Antibody variants against an Aquirufa carrier domain-containing protein

The target, possibly a single domain of this protein: MNFKHWLITQIASEASIAEEEVDCDMAFEHFNLDSLSIVSISFEMESVFQLENVDPSLFSEFNTINKLCVWMENQQ

The starting antibody Fv: VH: QVQLVQSGAEVKKPGASVKVSCKAFGYTFTFRYMHWVRQAPGQGLEWVGWIDPEDGETNYAQKFQGRVTMTRDTSISTAYMELSRLRSDDTAVYYCARDFVGLDAADIWGQGTMVTVSS VL: DIQMTQSPSSVSASVGDRVTIACRASESIKNYLNWYQQRPGKAPQLLIYAASLLRSGVPSRFSGSGSGTDFTLTINSLQPEDFATYYCQQFSELPSTFGGGTKLEIK

Computed backbone of the complex, before any changes:
């Protein structure tokens, strides 16, 4: 599995930008994502990876794609 | 339009090598892993391995380790699979297939390349 | 390696029927399973990923279910274009492995 690629795809879709424009070291707050987008990505993460109770606050704690990817890898 | 175009059919003798190419169109080649999957005539699908076109990292199924080499040329958006020391049970259609969103699934497939190994 | 076992190996059905295809993993793979359709002479096409999620553009008559070791693909109200071979694929660990396939034939 490539969690980094999965996250890039989700962020690009929710922010309405091309995948090539996604900076994996940029804080999520700089993508102009609203709280509904973060909740949507959290819900998809639960569904795709069968994770329990993915809290949207993870996006503040692991606030870049690269950081959150490491957390996702540790859940496997 | 996103597509993968593979090189033409090959006929080889046992002990030879074959190199199949897969040219990508319509997406950023380095942003998606490329899978290689084969299918013997009348048989099911068998995963051979993948390559990350960004850095050239590979992962091969153990049964192909030591006989398969996957490479790419990012300047022409092309992936390659080379299989050496061919034997008759390597006769198959070889597909390249683009990874789907990092889930080791394949959303876009090449047309397939028939490789026939006959004595 | 994780062995994937599909059953039945073939099934005959009529247009309008409901068909269920099973896939069993030799060890738990959670929901890390994909389903493919392959029409004769064509490359496979992804139908379902993560056991139950439909790929965009796949008709809603296709559904997937299961978790752990036992999975099913269900086709409701079978259509002429659905006569093909279906494969499951696990992606829980490398090497990724496929089931042996289920050939769906017109009765």
């Amino acid at each position: 599995m490539n969690f980094k690629h999965w996250l890039i795809t989700q962020i690009a879709s929710e922010a309405s930008i091309a995948e090539e424009e996604v900076d994996c070291d940029m804080a999520f707050e700089h993508f102009n994502l609203d709280s509904l987008s973060i909740v949507s990505i959290s819900f998809e993460m639960e569904s795709v990876f069968q994770l329990e109770n993915v809290d949207p606050s993870l996006f503040s704690e692991f606030n870049t794609i690269n950081k959150l990817c490491v957390w996702m890898e540790n859940q496997q | 339009q996103v597509q993968l175009v593979q090189s033409g059919a090959e006929v080889k003798k046992p002990g030879a090598s074959v190199k199949v190419s897969c040219k990508a169109f319509g997406y950023t080649f380095t942003f998606r892993y490329m899978h290689w999957v084969r299918q013997a005539p009348g048989q099911g699908l068998e995963w051979v391995g993948w390559i990350d076109p960004e850095d050239g990292e590979t992962n091969y199924a153990q049964k192909f380790q030591g006989r398969v080499t996957m490479t790419r040329d990012t300047s022409i958006s092309t992936a390659y699979m080379e299989l050496s020391r061919l034997r008759s049970d390597d006769t198959a259609v070889y597909y390249c297939a683009r990874d789907f969103v990092g889930l080791d699934a394949a959303d876009i497939w090449g047309q397939g390349t028939m490789v026939t190994v006959s004595s | 390696d994780i062995q994937m076992t599909q059953s039945p190996s073939s099934v005959s059905a009529s247009v309008g029927d409901r068909v269920t295809i099973a896939c069993r993993a030799s060890e738990s793979i959670k929901n890390y399973l994909n389903w493919y359709q392959q029409r004769p002479g064509k490359a496979p096409q992804l139908l379902i990923y993560a056991a139950s999620l439909l790929r965009s553009g796949v008709p809603s008559r296709f559904s997937g279910s299961g978790s752990g070791t036992d999975f099913t693909l269900t086709i409701n109200s079978l259509q002429p274009e659905d006569f093909a071979t279906y494969y499951c694929q696990q992606f829980s660990e490398l090497p990724s492995t496929f089931g042996g396939g289920t050939k769906l034939e017109i009765k």

The site includes the target's helical residues H5, W6, T9, E19, E20 and S47 to F49, and its loop residues M1, N2, Q50 and Q76. Antibody residues carry H: for the heavy chain or L: for the light chain and are numbered sequentially along each; residues without a prefix are the target's. All structures and effects of edits are inferred by computation rather than measured. Each design is compared with the parent sequence, the best so far, and its edits are kept only where stated.

1. In CDR-H3, H:V101 rests on W6 and T9, while L:S96 in CDR-L3 has no lasting target contact. What do H:V101N and L:S96L do together? The design ranks higher and becomes the parent sequence. The asparagine only brushes H5, W6 and T9, and the leucine finds no steady partner, so the contacts do not explain the gain.

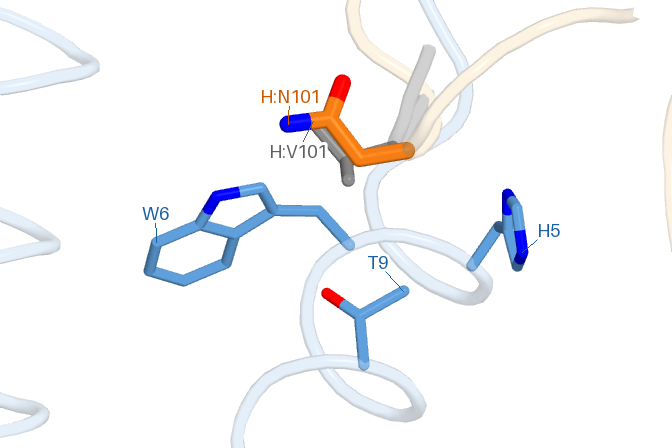
H:V101N, with the old side chain in gray, the new one in orange and target residues H5, W6 and T9 in blue. In every panel, a dashed line is a polar contact in that particular model; the description keeps to bonds found in a majority of the models.

2. L:K30 in CDR-L1 grazes Q50 and Q76, and L:R55 in CDR-L2 makes no regular contact. How does a design with L:K30R and L:R55K fare? Predicted binding is stronger, and both edits are kept. L:R30 hydrogen-bonds to Q76 and the F49 backbone, L:L53 gains contact with S47, and L:K55 stays unengaged. Arginine's extra hydrogen-bond donors may help, though neither edit is tested alone.

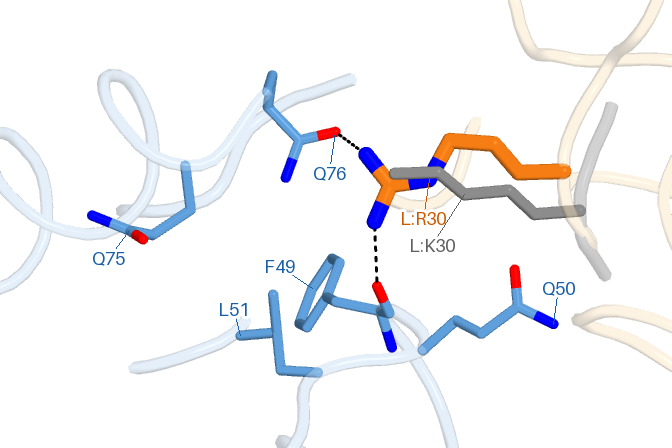
L:K30R beside target residues F49, Q50 and Q76.

3. What follows from H:L103I and L:L53A, when the first leucine, in CDR-H3, lies against W6, V48 and F49 and the second, in CDR-L2, against S47 and V48? The design ranks far lower. The isoleucine retains only F49, and the alanine loses both partners. Altered branching at one position and shortening at the other probably leave this hydrophobic patch poorly covered.

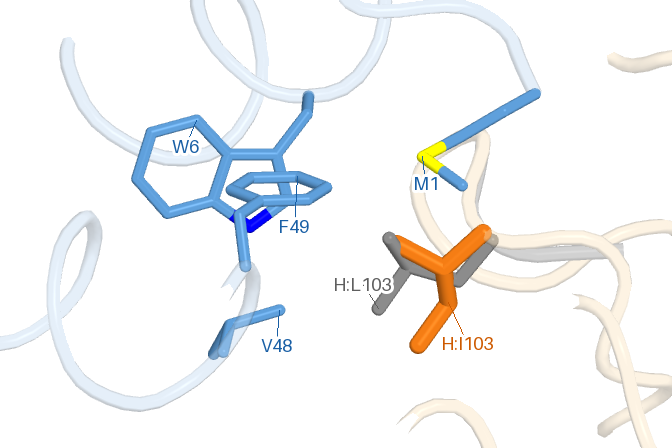
H:L103I among target residues M1, W6, V48 and F49.

4. L:Y32 in CDR-L1 presses against M1 and F49 and hydrogen-bonds to Q76. What happens when L:Y32A is combined with L:L53V, at the leucine over S47 and V48? The pair is expected to reduce affinity sharply. Neither new residue holds a contact, and the links from H:R32 to H5, H:N101 to T9 and framework residue L:S67 to Q50 disappear. Smaller side chains here seem to loosen both chains' fit.

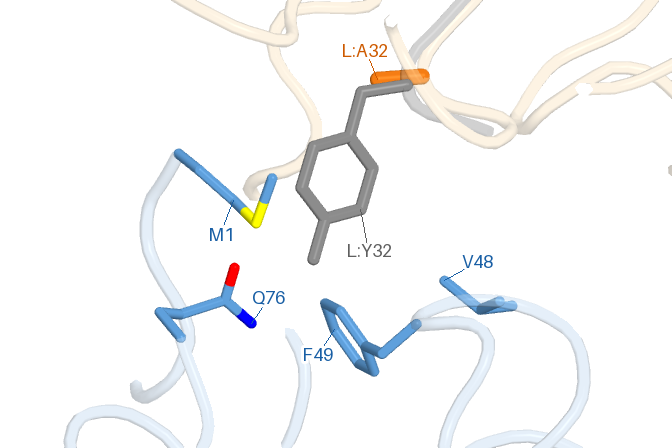
L:Y32A with target residues M1, F49 and Q76.

5. The backbone of H:G102 in CDR-H3 hydrogen-bonds to H5 and to the backbone of N2. What does adding a methyl group through H:G102A do? It is predicted to be highly damaging. The antibody can no longer be placed reliably on the target. Such a close approach probably leaves no room for a side chain, or needs a backbone shape that favors glycine.

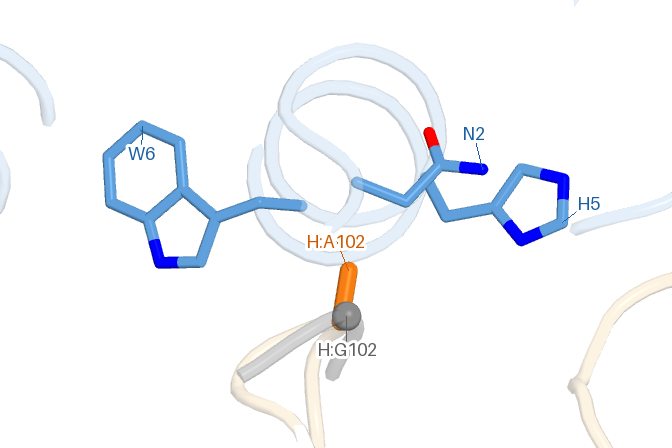
H:G102A near target residues N2, H5 and W6.

6. H:F31 in CDR-H1 lies along E19 and E20, and its backbone bonds to H5. What if H:F31R accompanies H:G102A, at the glycine bonded to N2 and H5? This design ranks far lower, and its binding geometry is uncertain. Arginine might suit the two glutamates, but the alanine alone could account for the loss, so the arginine's effect is unknown.

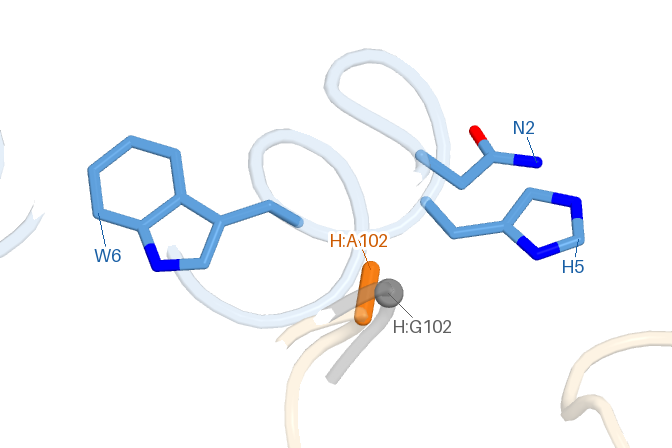
H:G102A in the paired design, with target residues N2, H5 and W6.

7. How does L:Y32L fare alone, replacing the tyrosine that meets M1, F49 and Q76? Predicted binding is weaker. Leucine keeps only M1, while L:R30 loses its bond to F49 and L:S67 its bond to Q50. Hydrophobicity alone appears not to replace a broad ring with a polar tip.

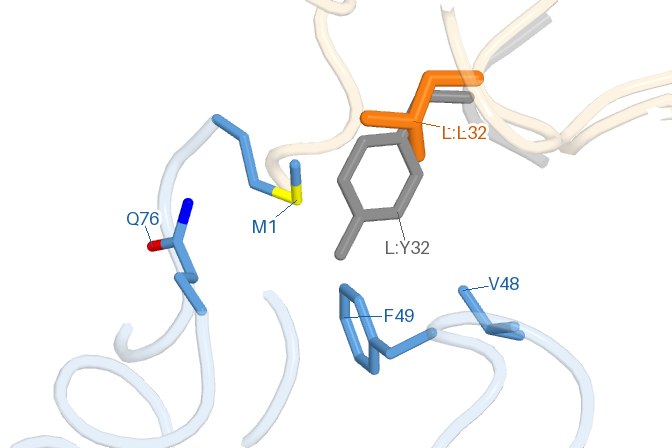
L:Y32L facing target residues M1, F49 and Q76.

8. L:N31 in CDR-L1 hydrogen-bonds to the backbones of S47 and V48 and leans on Q50. What is the effect of L:N31H? It is predicted to destabilize the complex. Histidine keeps V48 and Q50 and adds F49, but drops the S47 bond. L:Y32 also loses F49, L:A50 loses V48 and L:S67 loses Q50, suggesting that the ring shifts neighbors which the compact amide leaves in place.

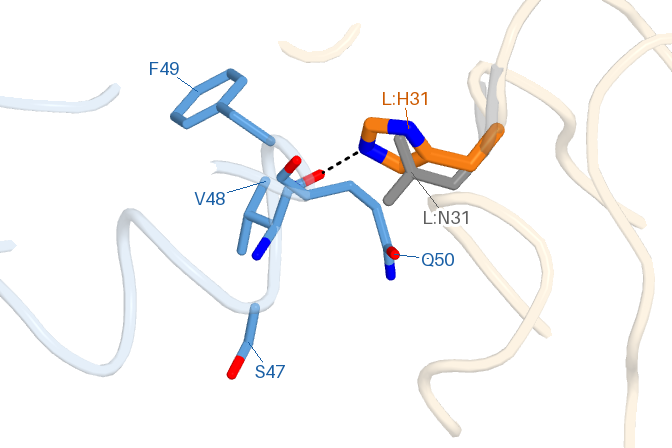
L:N31H along target residues S47 to Q50.

9. What comes of H:F31K and L:Y32V, which replace the ring on E19 and E20 and the ring at M1, F49 and Q76? Predicted binding is much weaker, and no dependable arrangement of the complex emerges. Design 7 suggests that losing the tyrosine contributes, but the lysine's share cannot be separated.

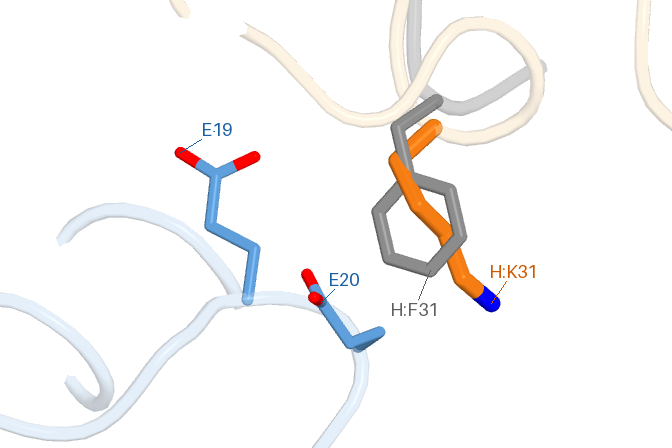
H:F31K beside target residues E19 and E20.

10. L:A50 in CDR-L2 sits against V48. How does the larger side chain of L:A50L perform? The design ranks far lower. Leucine still touches V48, and new contacts join H:Y33 to N2, L:R30 to Q50 and L:Y32 to the F49 backbone. However, H:L103 loses V48 and F49, and H:R32 loses its bond to H5. The added bulk probably displaces CDR-H3 from the hydrophobic patch.

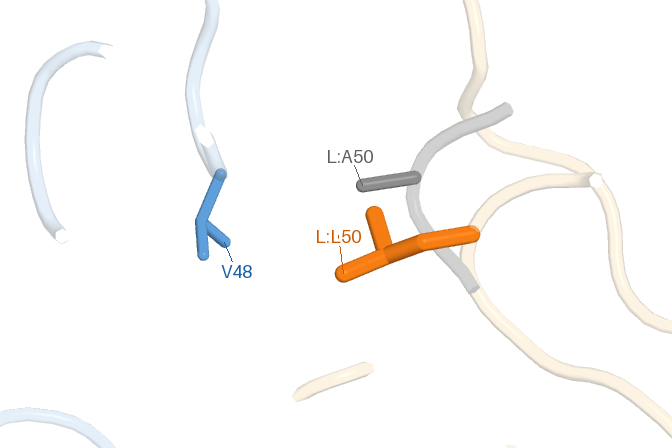
L:A50L next to target residue V48.

11. H:R32 in CDR-H1 forms a salt bridge with E19 and both rests on and hydrogen-bonds to H5. What does H:R32W do? It is expected to reduce affinity greatly, and the antibody's placement becomes uncertain. A rigid, neutral indole cannot pair with the glutamate's charge and may also fit poorly.

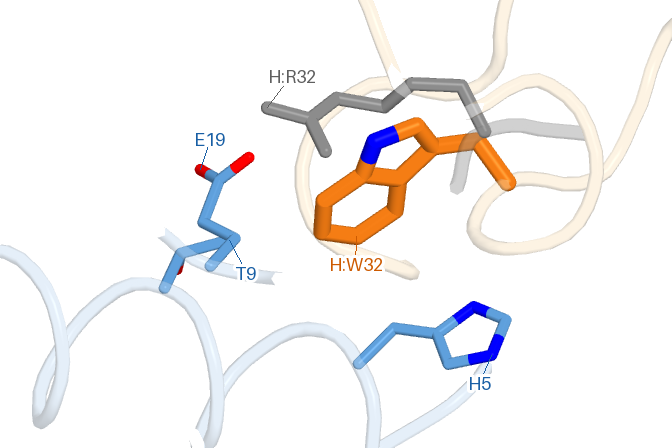
H:R32W with target residues H5, T9 and E19.

12. With H:G102 bonded to N2 and H5, and L:F91 in CDR-L3 resting on M1, what results from H:G102L and L:F91M? They are predicted to destabilize the complex severely. No trustworthy contacts can be read from the model. Crowding at the glycine position would fit design 5, although the methionine may also matter.

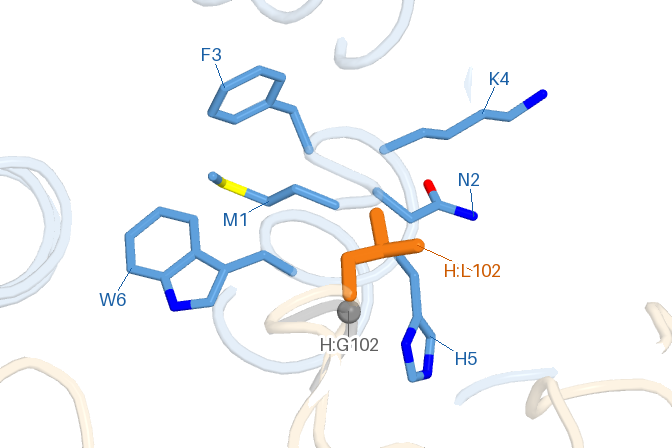
H:G102L laid onto the parent sequence's pose, with target residues M1 to W6.

13. What happens when L:F91N exchanges the ring on M1 for a small polar amide? The edit is predicted to be advantageous and joins the parent sequence. Asparagine makes only glancing contact with M1, so the ring's packing seems dispensable. The contacts do not show why the design improves.

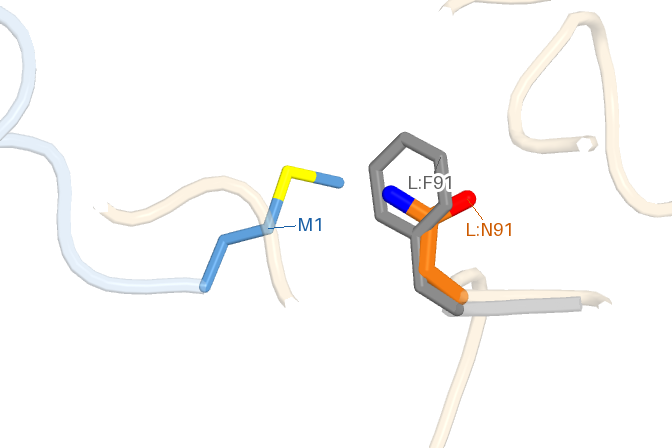
L:F91N near target residue M1.

14. H:D104 in CDR-H3 hydrogen-bonds to the M1 backbone, and L:Y32 meets M1, F49 and Q76. How do H:D104Q and L:Y32K fare? Predicted binding is much weaker. Glutamine preserves the backbone bond, and lysine keeps M1 and Q76 but loses F49. The missing ring or the shift toward positive charge near the start of the target chain may be responsible.

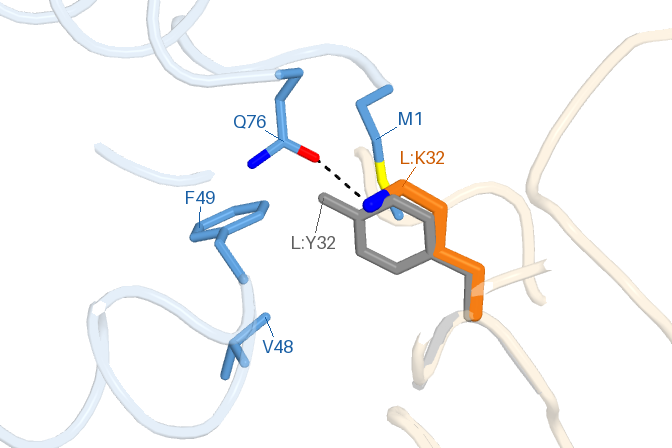
L:Y32K among target residues M1, F49 and Q76.

15. H:G102 now bonds only to the N2 backbone, and framework residue L:Y49 skims E44 and V48. What do H:G102Y and L:Y49D bring? The design ranks far lower, with no well-defined docking. Tyrosine probably cannot fit where glycine sits, and aspartate may be repelled by E44, but neither effect is isolated.

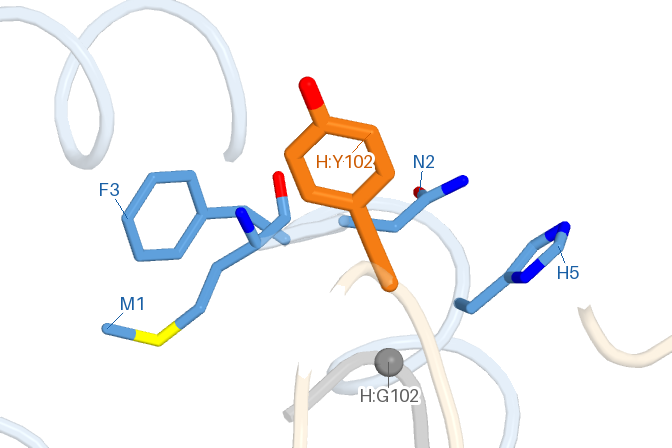
H:G102Y superimposed on the parent sequence's pose, with target residues M1, N2, F3 and H5.

16. What if L:Y32V shrinks the residue at M1, F49 and Q76 while L:A50M enlarges the one at V48? The combination is predicted to be highly damaging. Valine keeps only M1, and methionine spreads across M1, V48 and F49. L:N31 and L:L53 both lose S47, and L:S67 loses Q50, so filling the space from another position appears to disturb the surrounding fit.

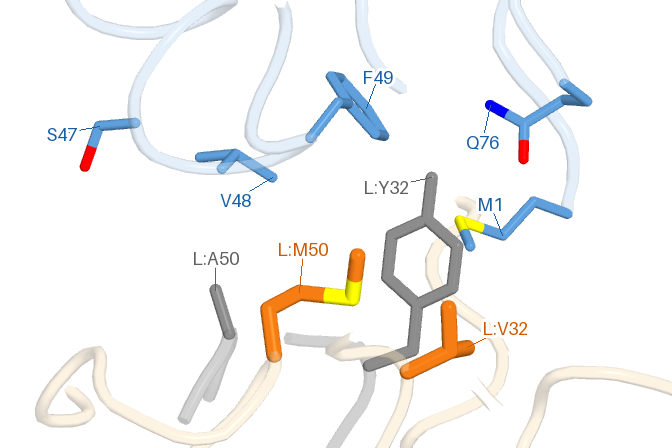
L:Y32V and L:A50M with target residues M1, S47, V48, F49 and Q76.

17. H:L103 covers W6, V48 and F49, and H:D104 bonds to the M1 backbone. What is the effect of H:L103F with H:D104K? They are expected to reduce affinity markedly, and the model settles on no reliable complex. The ring may be too bulky, or lysine, which cannot accept a hydrogen bond as aspartate does, may be a poor partner for M1.

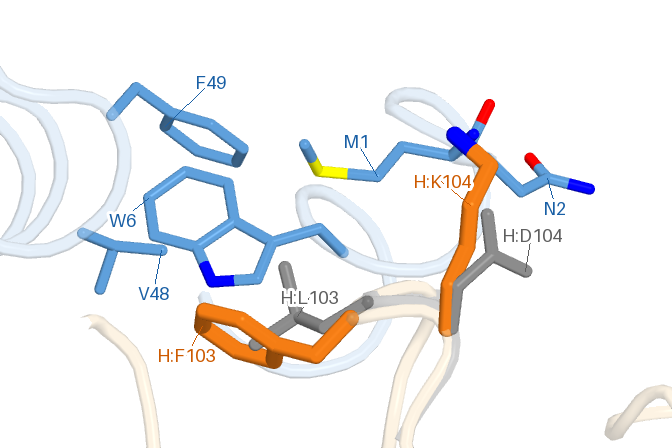
H:L103F and H:D104K laid onto the parent sequence's pose, with target residues M1, W6, V48 and F49.

The best overall is design 13, which carries H:V101N, L:K30R, L:R55K, L:F91N and L:S96L and ranks far higher than the start.

Its sequence: VH: QVQLVQSGAEVKKPGASVKVSCKAFGYTFTFRYMHWVRQAPGQGLEWVGWIDPEDGETNYAQKFQGRVTMTRDTSISTAYMELSRLRSDDTAVYYCARDFNGLDAADIWGQGTMVTVSS VL: DIQMTQSPSSVSASVGDRVTIACRASESIRNYLNWYQQRPGKAPQLLIYAASLLKSGVPSRFSGSGSGTDFTLTINSLQPEDFATYYCQQNSELPLTFGGGTKLEIK

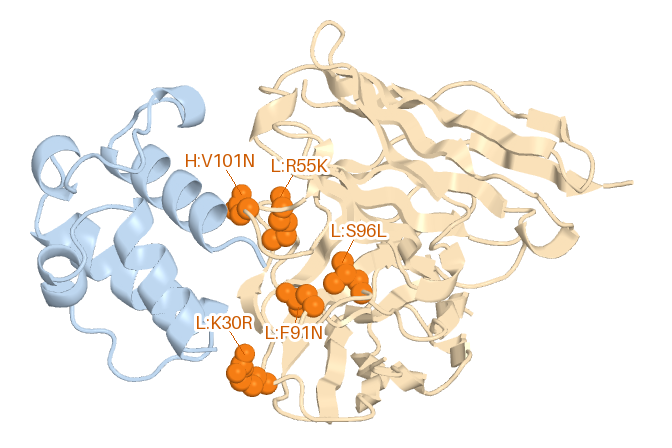
The whole final complex, with the target in pale blue, the antibody in pale orange and side chains that differ from the start as orange spheres.

The predictions favor a binder that brings CDR-H3 close to the target's first residues. H:G102 and H:N101 bond backbone to backbone with N2 and W6 respectively, and H:D104 bonds to the M1 backbone. The hydrophobic patch of W6, V48 and F49 appears to want closely fitted side chains: leucines at H:103 and L:53, a small alanine at L:50, and a tyrosine at L:32 that also reaches M1 and Q76.

Around this core, the predictions favor H:R32 paired with E19, a compact amide at L:31 for the S47 and V48 backbones, and asparagine over phenylalanine at L:91. The best design also has H:F31 on E19 and E20 and L:R30 bonded to Q76, though neither position is tested alone. Single edits argue against a side chain at H:102, added bulk at L:50 or L:31, and removal of the L:Y32 ring or the H:R32 side chain. Paired edits argue, less directly, against reshaping the two leucines or giving up the charge of H:D104.